# Mutating a minibinder against a DUF937 domain-containing protein

The target was a DUF937 domain-containing protein from Pseudomonadota.

Target sequence: MGILDGLLSNVLGSVLGGGGGRSLAQAALDLVQQHGGLPGIVDRFKAAGLGAQADSWVGTGANQPISAADLQRALGSGDLTGVASRFGLSSGDMGSGLAQMLPELINQLTPQGQIPENHADKLREVMEQLGNAQR

Starting binder sequence: DYFDKVKDKVKSYDYVENVTENVMGKDFYITFAYKKLDSKYGELFIYIEDEDGNVGSIAKRISVSQAKNIKNLIILLRFMIRYQLPQLLQ

This is the structural model for those sequences.
Amino acid sequence: MGILDGLLSNVLGSVLGGGGGRSLAQAALDLVQQHGGLPGIVDRFKAAGLGAQADSWVGTGANQPISAADLQRALGSGDLTGVASRFGLSSGDMGSGLAQMLPELINQLTPQGQIPENHADKLREVMEQLGNAQR
Amino acid sequence: DYFDKVKDKVKSYDYVENVTENVMGKDFYITFAYKKLDSKYGELFIYIEDEDGNVGSIAKRISVSQAKNIKNLIILLRFMIRYQLPQLLQ
């Protein structure tokens, strides 16, 4: 049993059965929805001086990272606290976890290197699938 | 080709998606496959291989409801793989 077998087992458990990673993904999607979907959250990062980073997430190249502090500056600490409470995330790793996951979320939702016209429908479908994946 | 290794394993599946993910400068080659088994259940198969030849795979029975939109399920699985891989590699 290789390390990658354990990865796949943990990934399936998180997506299908819930857990910290699933809750973090739900929180990231909820933050995107709260901030006006993909266009709105990208605009929030641009307004915070993180436009190059947001453009890298939408584009097809390597994603530029952000810090938990960058995330708080762009989205507001009150919104982050509210999401953490709503999804049962403990303090500690929530900010850093979202800072890692949100760029990947945006990248996966923009596979053609641009925000698609159906982005709002796609976001709702993914959020529904994640909630429906509970066993 | 990395995906050629898995072709025979997934030829019986109804839906197959091959992706390459680059994580921390390392390429991972991932195949997602799904087939419906009956009115209640289907089988999800995932195969992953890195550029060094390390392999992982899993087959799991899932409900037809969980596979209602298999493309969206795969988006979530890709998320979690990309999120968990760096923690594993460190």

All structures here, and all gains, losses and neutral effects, were computed rather than measured.

## Round 1: I75V

The thing to know about I75V is that it left the predicted interaction about the same. Ile75, on binder helix 3, only grazed the target's Lys122 and Val126, and the smaller valine just reached its Gln108. Trimming a side chain so loosely engaged presumably cost little. The starting design remained the template for the next mutations.

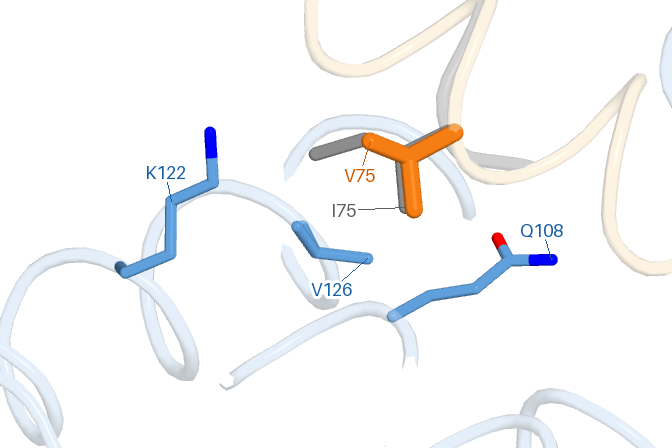
I75V beside target Gln108, Lys122 and Val126, with the old side chain in gray, the new one in orange and target residues in blue. In every panel, a dashed line is a polar contact in that particular model; the text counts only contacts that most of the models share.

## Round 2: S57M+L73A+M80S

When it came to S57M+L73A+M80S, predicted binding got worse. In the template, Ser57 on strand 4 made a backbone hydrogen bond to target Asp5, while on helix 3 Leu73 lay against target Gln129 and Met80 covered target Val11, Val15 and Gly21. The mutant could not be placed reliably. Shortening two hydrophobic side chains was a plausible cause, though no single mutation could be blamed.

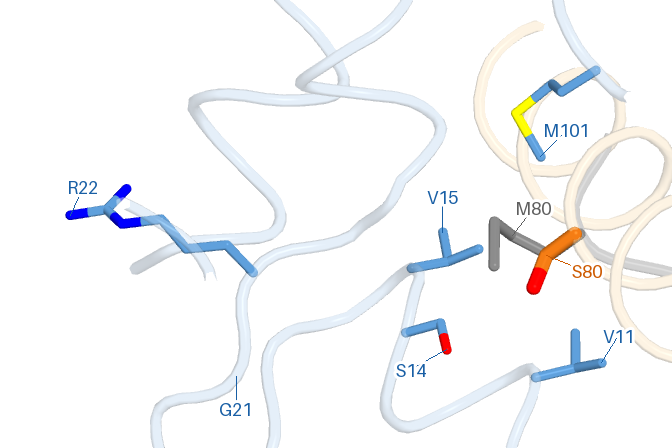
M80S with target Val11, Ser14, Val15, Gly21, Arg22 and Met101.

## Round 3: I75F

Basically, I75F pushed predicted binding sharply upward. Where isoleucine had skimmed the surface, the phenyl ring settled against target Gln108, Leu109, Lys122 and Val126. It probably filled vacant space lined by hydrophobic residues and the carbon stems of polar ones. Elsewhere, binder Met80 gained target Ser14, and binder Tyr83 lost target Leu24. This design became the template.

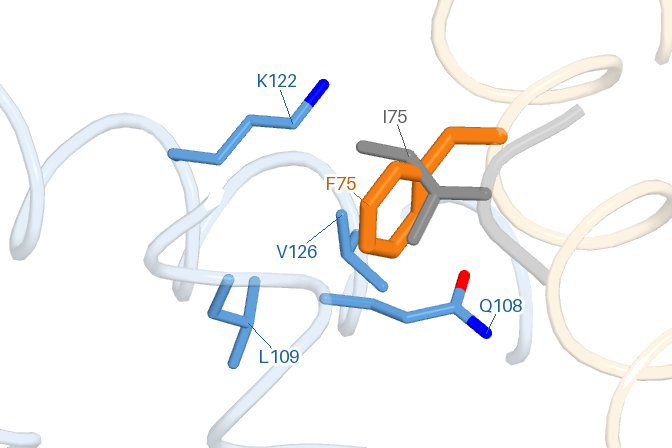
I75F with target Gln108, Leu109, Lys122 and Val126.

## Round 4: N72H

With N72H, the binder was predicted to hold the target much less tightly. Asn72, on helix 3, had hydrogen-bonded to target Lys122 and Glu125; histidine bonded instead to the backbone of target Glu128 and Gln129. Binder Phe75 lost target Leu109 and Lys122, and binder Gln66 lost its backbone bond to target Gln129. The bulkier residue seemed to make its bonds at its neighbours' expense.

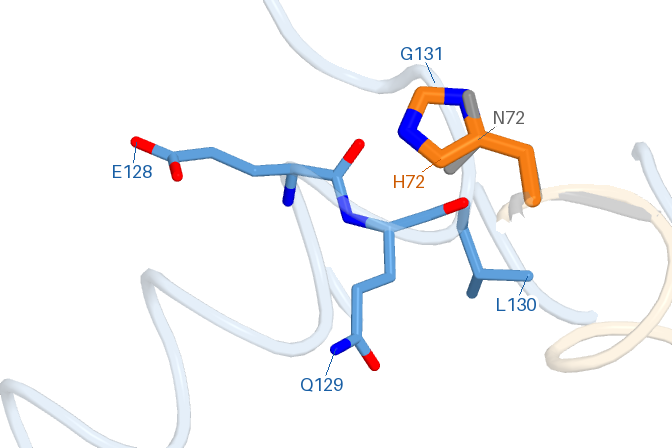
N72H with target Glu128, Gln129 and Leu130, the old binder laid onto the new pose.

## Round 5: L77G

The thing to know about L77G is that it greatly weakened the modelled interaction. Leu77, on helix 3, had rested on target Val15, whereas glycine hardly reached that residue or nearby Val11. New contacts from binder Ile62 and Leu73, to target Leu16 and Val15 respectively, did not compensate. Glycine removed hydrophobic surface and may also have loosened the helix.

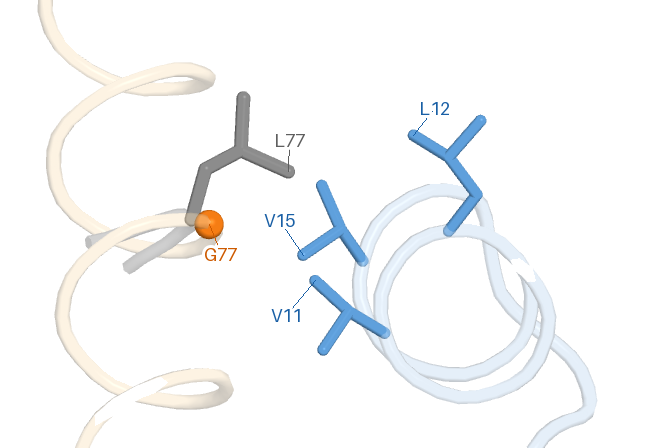
L77G with target Val11, Leu12 and Val15.

## Round 6: G56L+L73Q+F79E

As for G56L+L73Q+F79E, computed binding got much worse, and no dependable bound arrangement emerged. Binder Gly56 and Leu73 had made only glancing contacts in this template, but Phe79 on helix 3 had leaned into target Met101, Glu104, Leu105 and Gln108. Glutamate there would bring a negative charge to a partly hydrophobic, already acidic patch, although the other mutations could also have contributed.

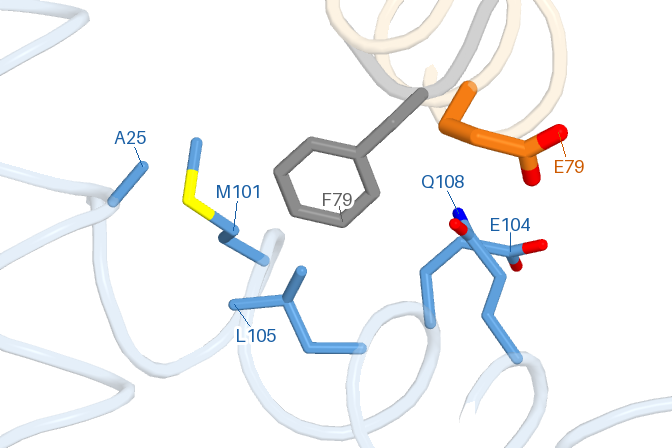
F79E with target Ala25, Met101, Glu104, Leu105 and Gln108.

## Round 7: V55A+F75P+R78Q

V55A+F75P+R78Q drove predicted binding steeply downward. Proline gave up the ring's contacts with target Gln108, Leu109, Lys122 and Val126, and binder Asn72 lost its bond to that lysine. Binder Gln78 lacked arginine's light contact with target Gln108, while Ala55 brushed target Leu4 and Asp5 as valine had. Proline, which disrupts helical hydrogen bonding, was the likeliest cause but was not tested alone.

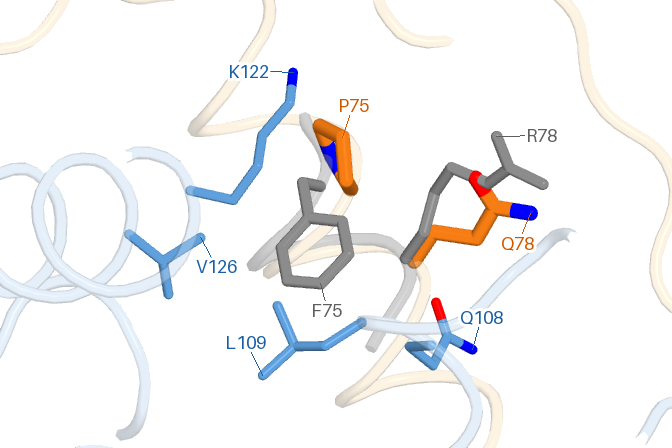
F75P+R78Q with target Gln108, Leu109, Lys122 and Val126.

## Round 8: G56Q+S65T+L73K

With G56Q+S65T+L73K, the modelled binder appeared to bind far less tightly, and its position became uncertain. Gly56, on strand 4, had sat near target Leu4, Asp5 and Leu8, and binder Leu73 near target Val15, Leu16 and Gln129. Ser65, on helix 2, had no lasting contact. Crowding at 56 or a charge among hydrophobic neighbours at 73 might have been responsible, but their effects could not be separated.

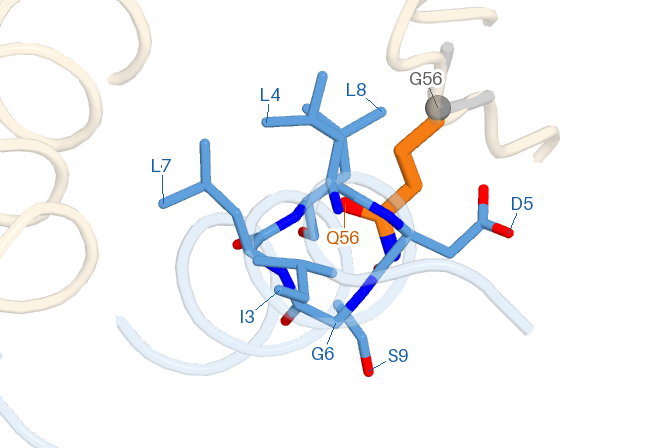
G56Q with target residues Ile3 through Ser9, the variant laid onto the earlier design's pose.

## Round 9: F79P

The point about F79P is that it severely weakened the predicted interaction. Proline kept contact with target Glu104 and Gln108 but lost the hydrophobic Met101 and Leu105. Other contacts shifted too: binder Asn69 gained hydrogen bonds to target Glu125 and Gln129, while binder Leu76 and Met80 lost target Gln129 and Gly21, respectively. That suggested a disturbed helix as well as poorer burial.

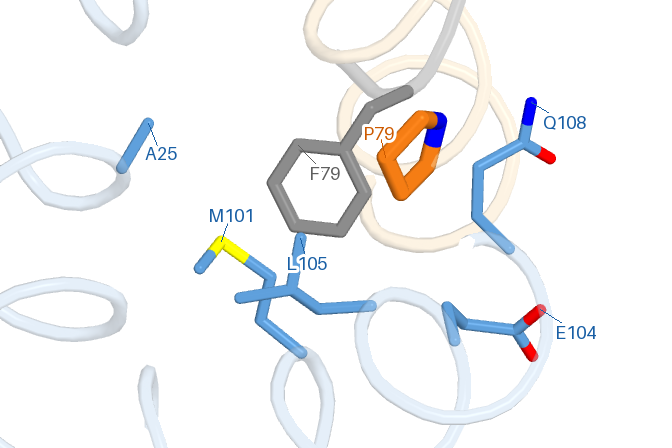
F79P with target Met101, Glu104, Leu105 and Gln108.

## Round 10: L77F

When it came to L77F, predicted binding got much worse. The ring exchanged leucine's contact with target Val15 for Leu8, Val11 and Leu12 on the same helix. Despite some new contacts elsewhere, binder Gln66 and Asn72 lost hydrogen bonds to target Gln129 and Lys122, and Phe75 left target Gln108. Given the glycine result, this position seemed to suit a medium-sized side chain.

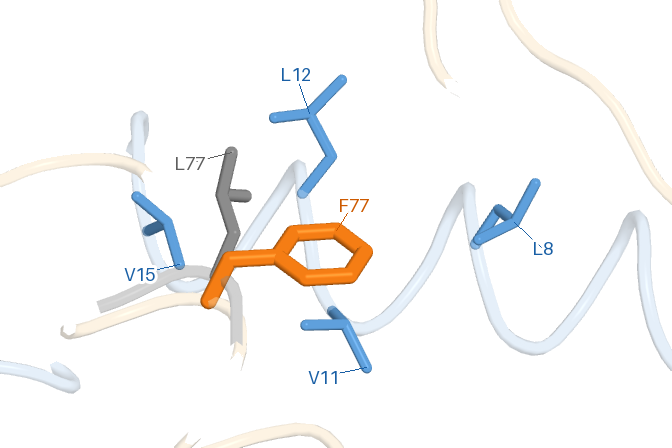
L77F with target Leu8, Val11, Leu12 and Val15, the old binder laid onto the new pose.

## Round 11: L73F

Basically, L73F sent computed binding a long way down. Leucine had made only light contacts, whereas phenylalanine pressed against target Leu12, Val15 and Leu16. Some other binder residues gained partners, but Ile46 lost target Leu12, Phe75 lost target Lys122 and Met80 lost target Ser14. The ring may have improved its local fit while shifting the rest of the interface out of place.

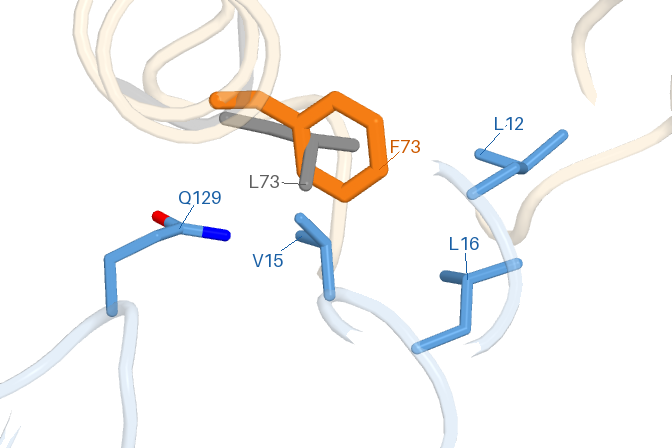
L73F with target Leu12, Val15, Leu16 and Gln129.

## Round 12: K71E

With K71E, the binder was predicted to bind more tightly. Neither lysine nor glutamate at this helix 3 position made a persistent target contact, and binder Met80 actually lost target Gly21, so the contacts did not explain the gain. Reversing the charge may have helped longer-range electrostatics or the helix itself. Glu71 joined Phe75 in the template.

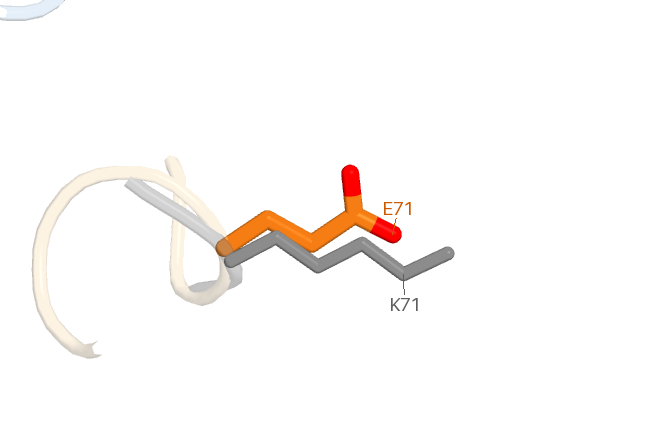
K71E, with no target residue near enough to be drawn.

## Round 13: F75K+I81V+Y83R

The thing to know about F75K+I81V+Y83R is that it greatly weakened the computed interaction. Lys75 kept none of the ring's contacts, and binder Gln66 and Asn72 lost their hydrogen bonds. Further along helix 3, Tyr83 had lain against target Gln100 and Met101, but arginine only grazed the glutamine; Val81 retained isoleucine's contact with target Val11. Trading aromatic rings for positive charges probably hurt, in unknown shares.

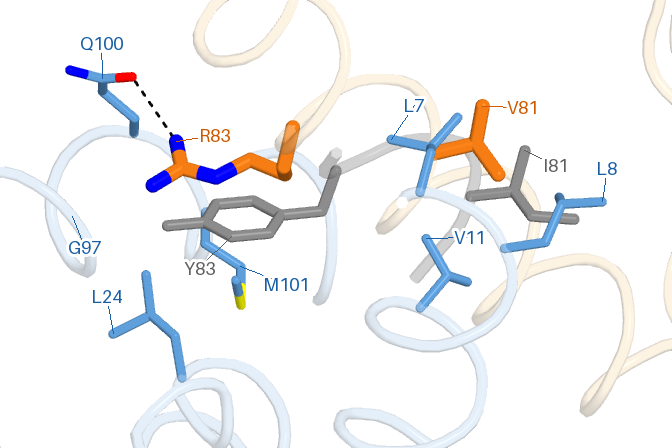
I81V+Y83R with target residues including Val11, Leu24, Gln100 and Met101.

## Round 14: V55F

In the case of V55F, predicted binding stayed about where it was. Val55, on strand 4, had lightly brushed target Leu4 and Asp5, and the ring reached target Met1 instead. Chain ends are often mobile, so that contact may have been worth little. The template kept valine.

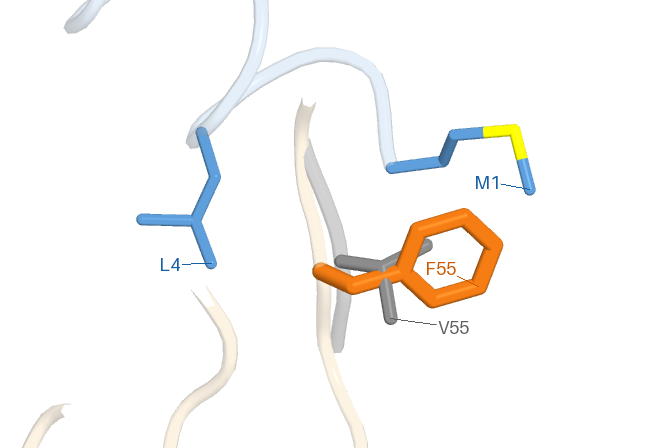
V55F with target Met1 and Leu4.

## Round 15: F75D

F75D pushed predicted binding sharply downward. Of the ring's target partners, Gln108, Leu109, Lys122 and Val126, aspartate kept only a faint contact with the first. Binder Asn72 also lost its hydrogen bonds to target Lys122 and Glu125. A short, charged side chain presumably could neither fill this site nor repay the cost of shedding its water.

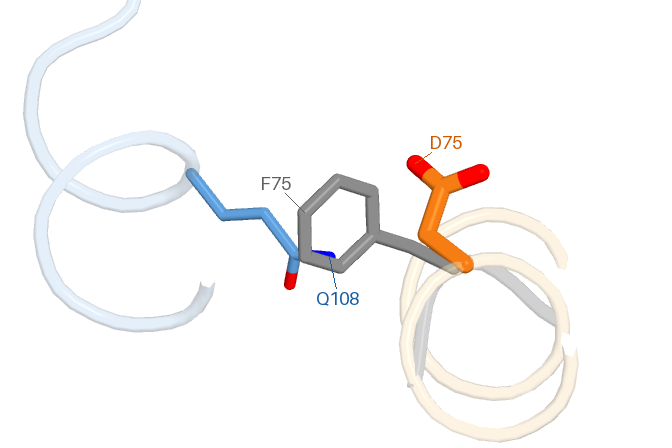
F75D with target Gln108, the old binder laid onto the new pose.

## Round 16: L76M

With L76M, the binder was expected to bind far less tightly. Leu76, on helix 3, had bridged target Val15 and the target helix bearing Val126, Gln129 and Leu130. Methionine kept all but Gln129, and binder Met80 regained target Gly21. Such small changes hardly explained so large a drop; perhaps branched leucine fitted more snugly than flexible methionine.

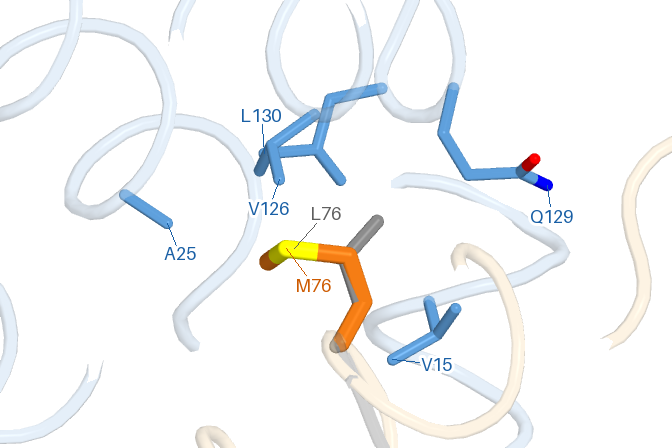
L76M with target Val15, Ala25, Val126, Gln129 and Leu130.

## Round 17: V55S

The point about V55S is that it left the modelled interaction essentially alone. Serine skimmed target Leu4 and Asp5 just as valine had. Since a small polar residue and a large aromatic one were both tolerated, position 55 looked peripheral. The template did not change.

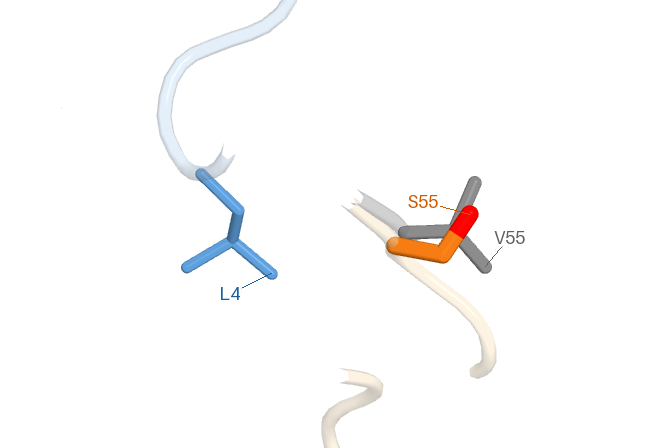
V55S with target Leu4.

## Round 18: T20I+I46L+F79L

When it came to T20I+I46L+F79L, predicted binding got better. Binder position 20, on strand 1, stayed out of contact, and Leu46, on strand 3, met target Leu8 and Leu12 as isoleucine had. Leu79 preserved contacts with target Met101, Glu104 and Leu105, and both it and Phe75 gained backbone hydrogen bonds to target Gln108. Binder Leu77 added target Val11 and Leu12.

A smaller residue at 79 may have let the helix sit closer, but no mutation was isolated. All three entered the template.

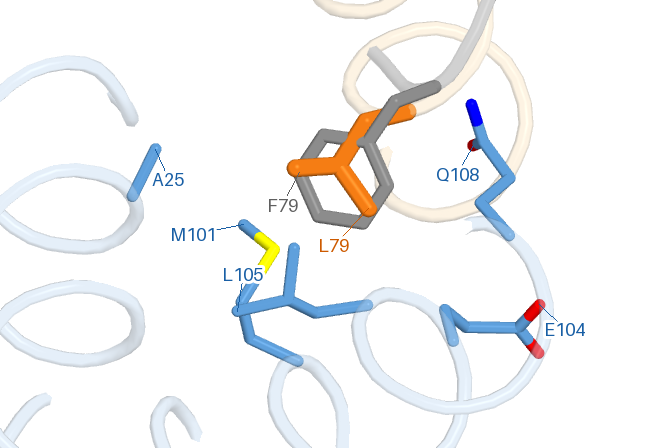
F79L with target Ala25, Met101, Glu104, Leu105 and Gln108.

## Round 19: L79E

Basically, L79E drove predicted binding far downward and was not kept. Glutamate gave up leucine's contacts and sat close to the like-charged target Glu104. Binder Phe75 lost target Leu109 and its backbone bond to target Gln108, and Asn72 lost its bond to target Glu125. Repulsion and lost hydrophobic burial were the likely causes, supporting the suspicion from round 6.

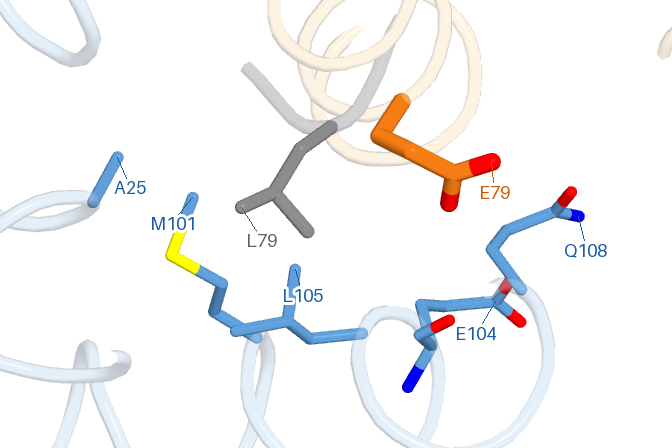
L79E with target Ala25, Met101, Glu104, Leu105 and Gln108.

## The final design: T20I+I46L+K71E+I75F+F79L

The best design was the template from round 18. It was predicted to bind far better than the start, with a confidently modelled interface.

Final binder sequence: DYFDKVKDKVKSYDYVENVIENVMGKDFYITFAYKKLDSKYGELFLYIEDEDGNVGSIAKRISVSQAKNIENLIFLLRLMIRYQLPQLLQ

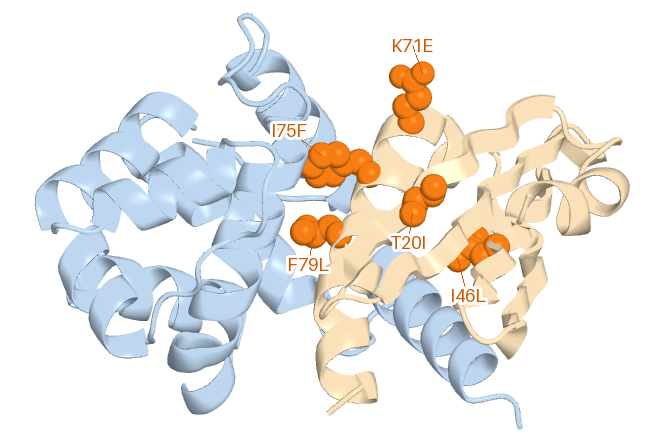
The whole final complex, with the target pale blue, the binder pale orange and side chains that differ from the start as orange spheres.

## What the predictions favored for this target

The predictions favored a hydrophobic face on binder helix 3, sized position by position. The clearest gain came from a large aromatic ring at 75, against target Leu105, Gln108, Leu109, Lys122 and Val126. Leucine was preferred at 76 and 77, around target Val15, and over phenylalanine at 73. Position 79 suited leucine or phenylalanine against target Met101 and Leu105. At 72, compact, polar asparagine supplied hydrogen bonds to target Lys122 and Glu125. Glutamate beat lysine at 71 without direct contact, while 55 was permissive.

Other contacts supported the final model but were not tested individually. Binder Leu46, Ile48, Ile58, Lys60, Met80, Ile81, Leu85 and Leu88 covered the target's hydrophobic stretch from Ile3 to Leu16. Binder Tyr83 lay against target Met101, Arg82 formed a salt bridge with target Glu104, and Gln84 hydrogen-bonded to target Ser14.

The predictions argued against charge or proline at 75 and 79, particularly acids, and against glycine at 77, phenylalanine at 73 or 77, methionine at 76 and histidine at 72. Extra contacts were no guarantee of improvement: several larger side chains found new partners while their neighbours lost established ones.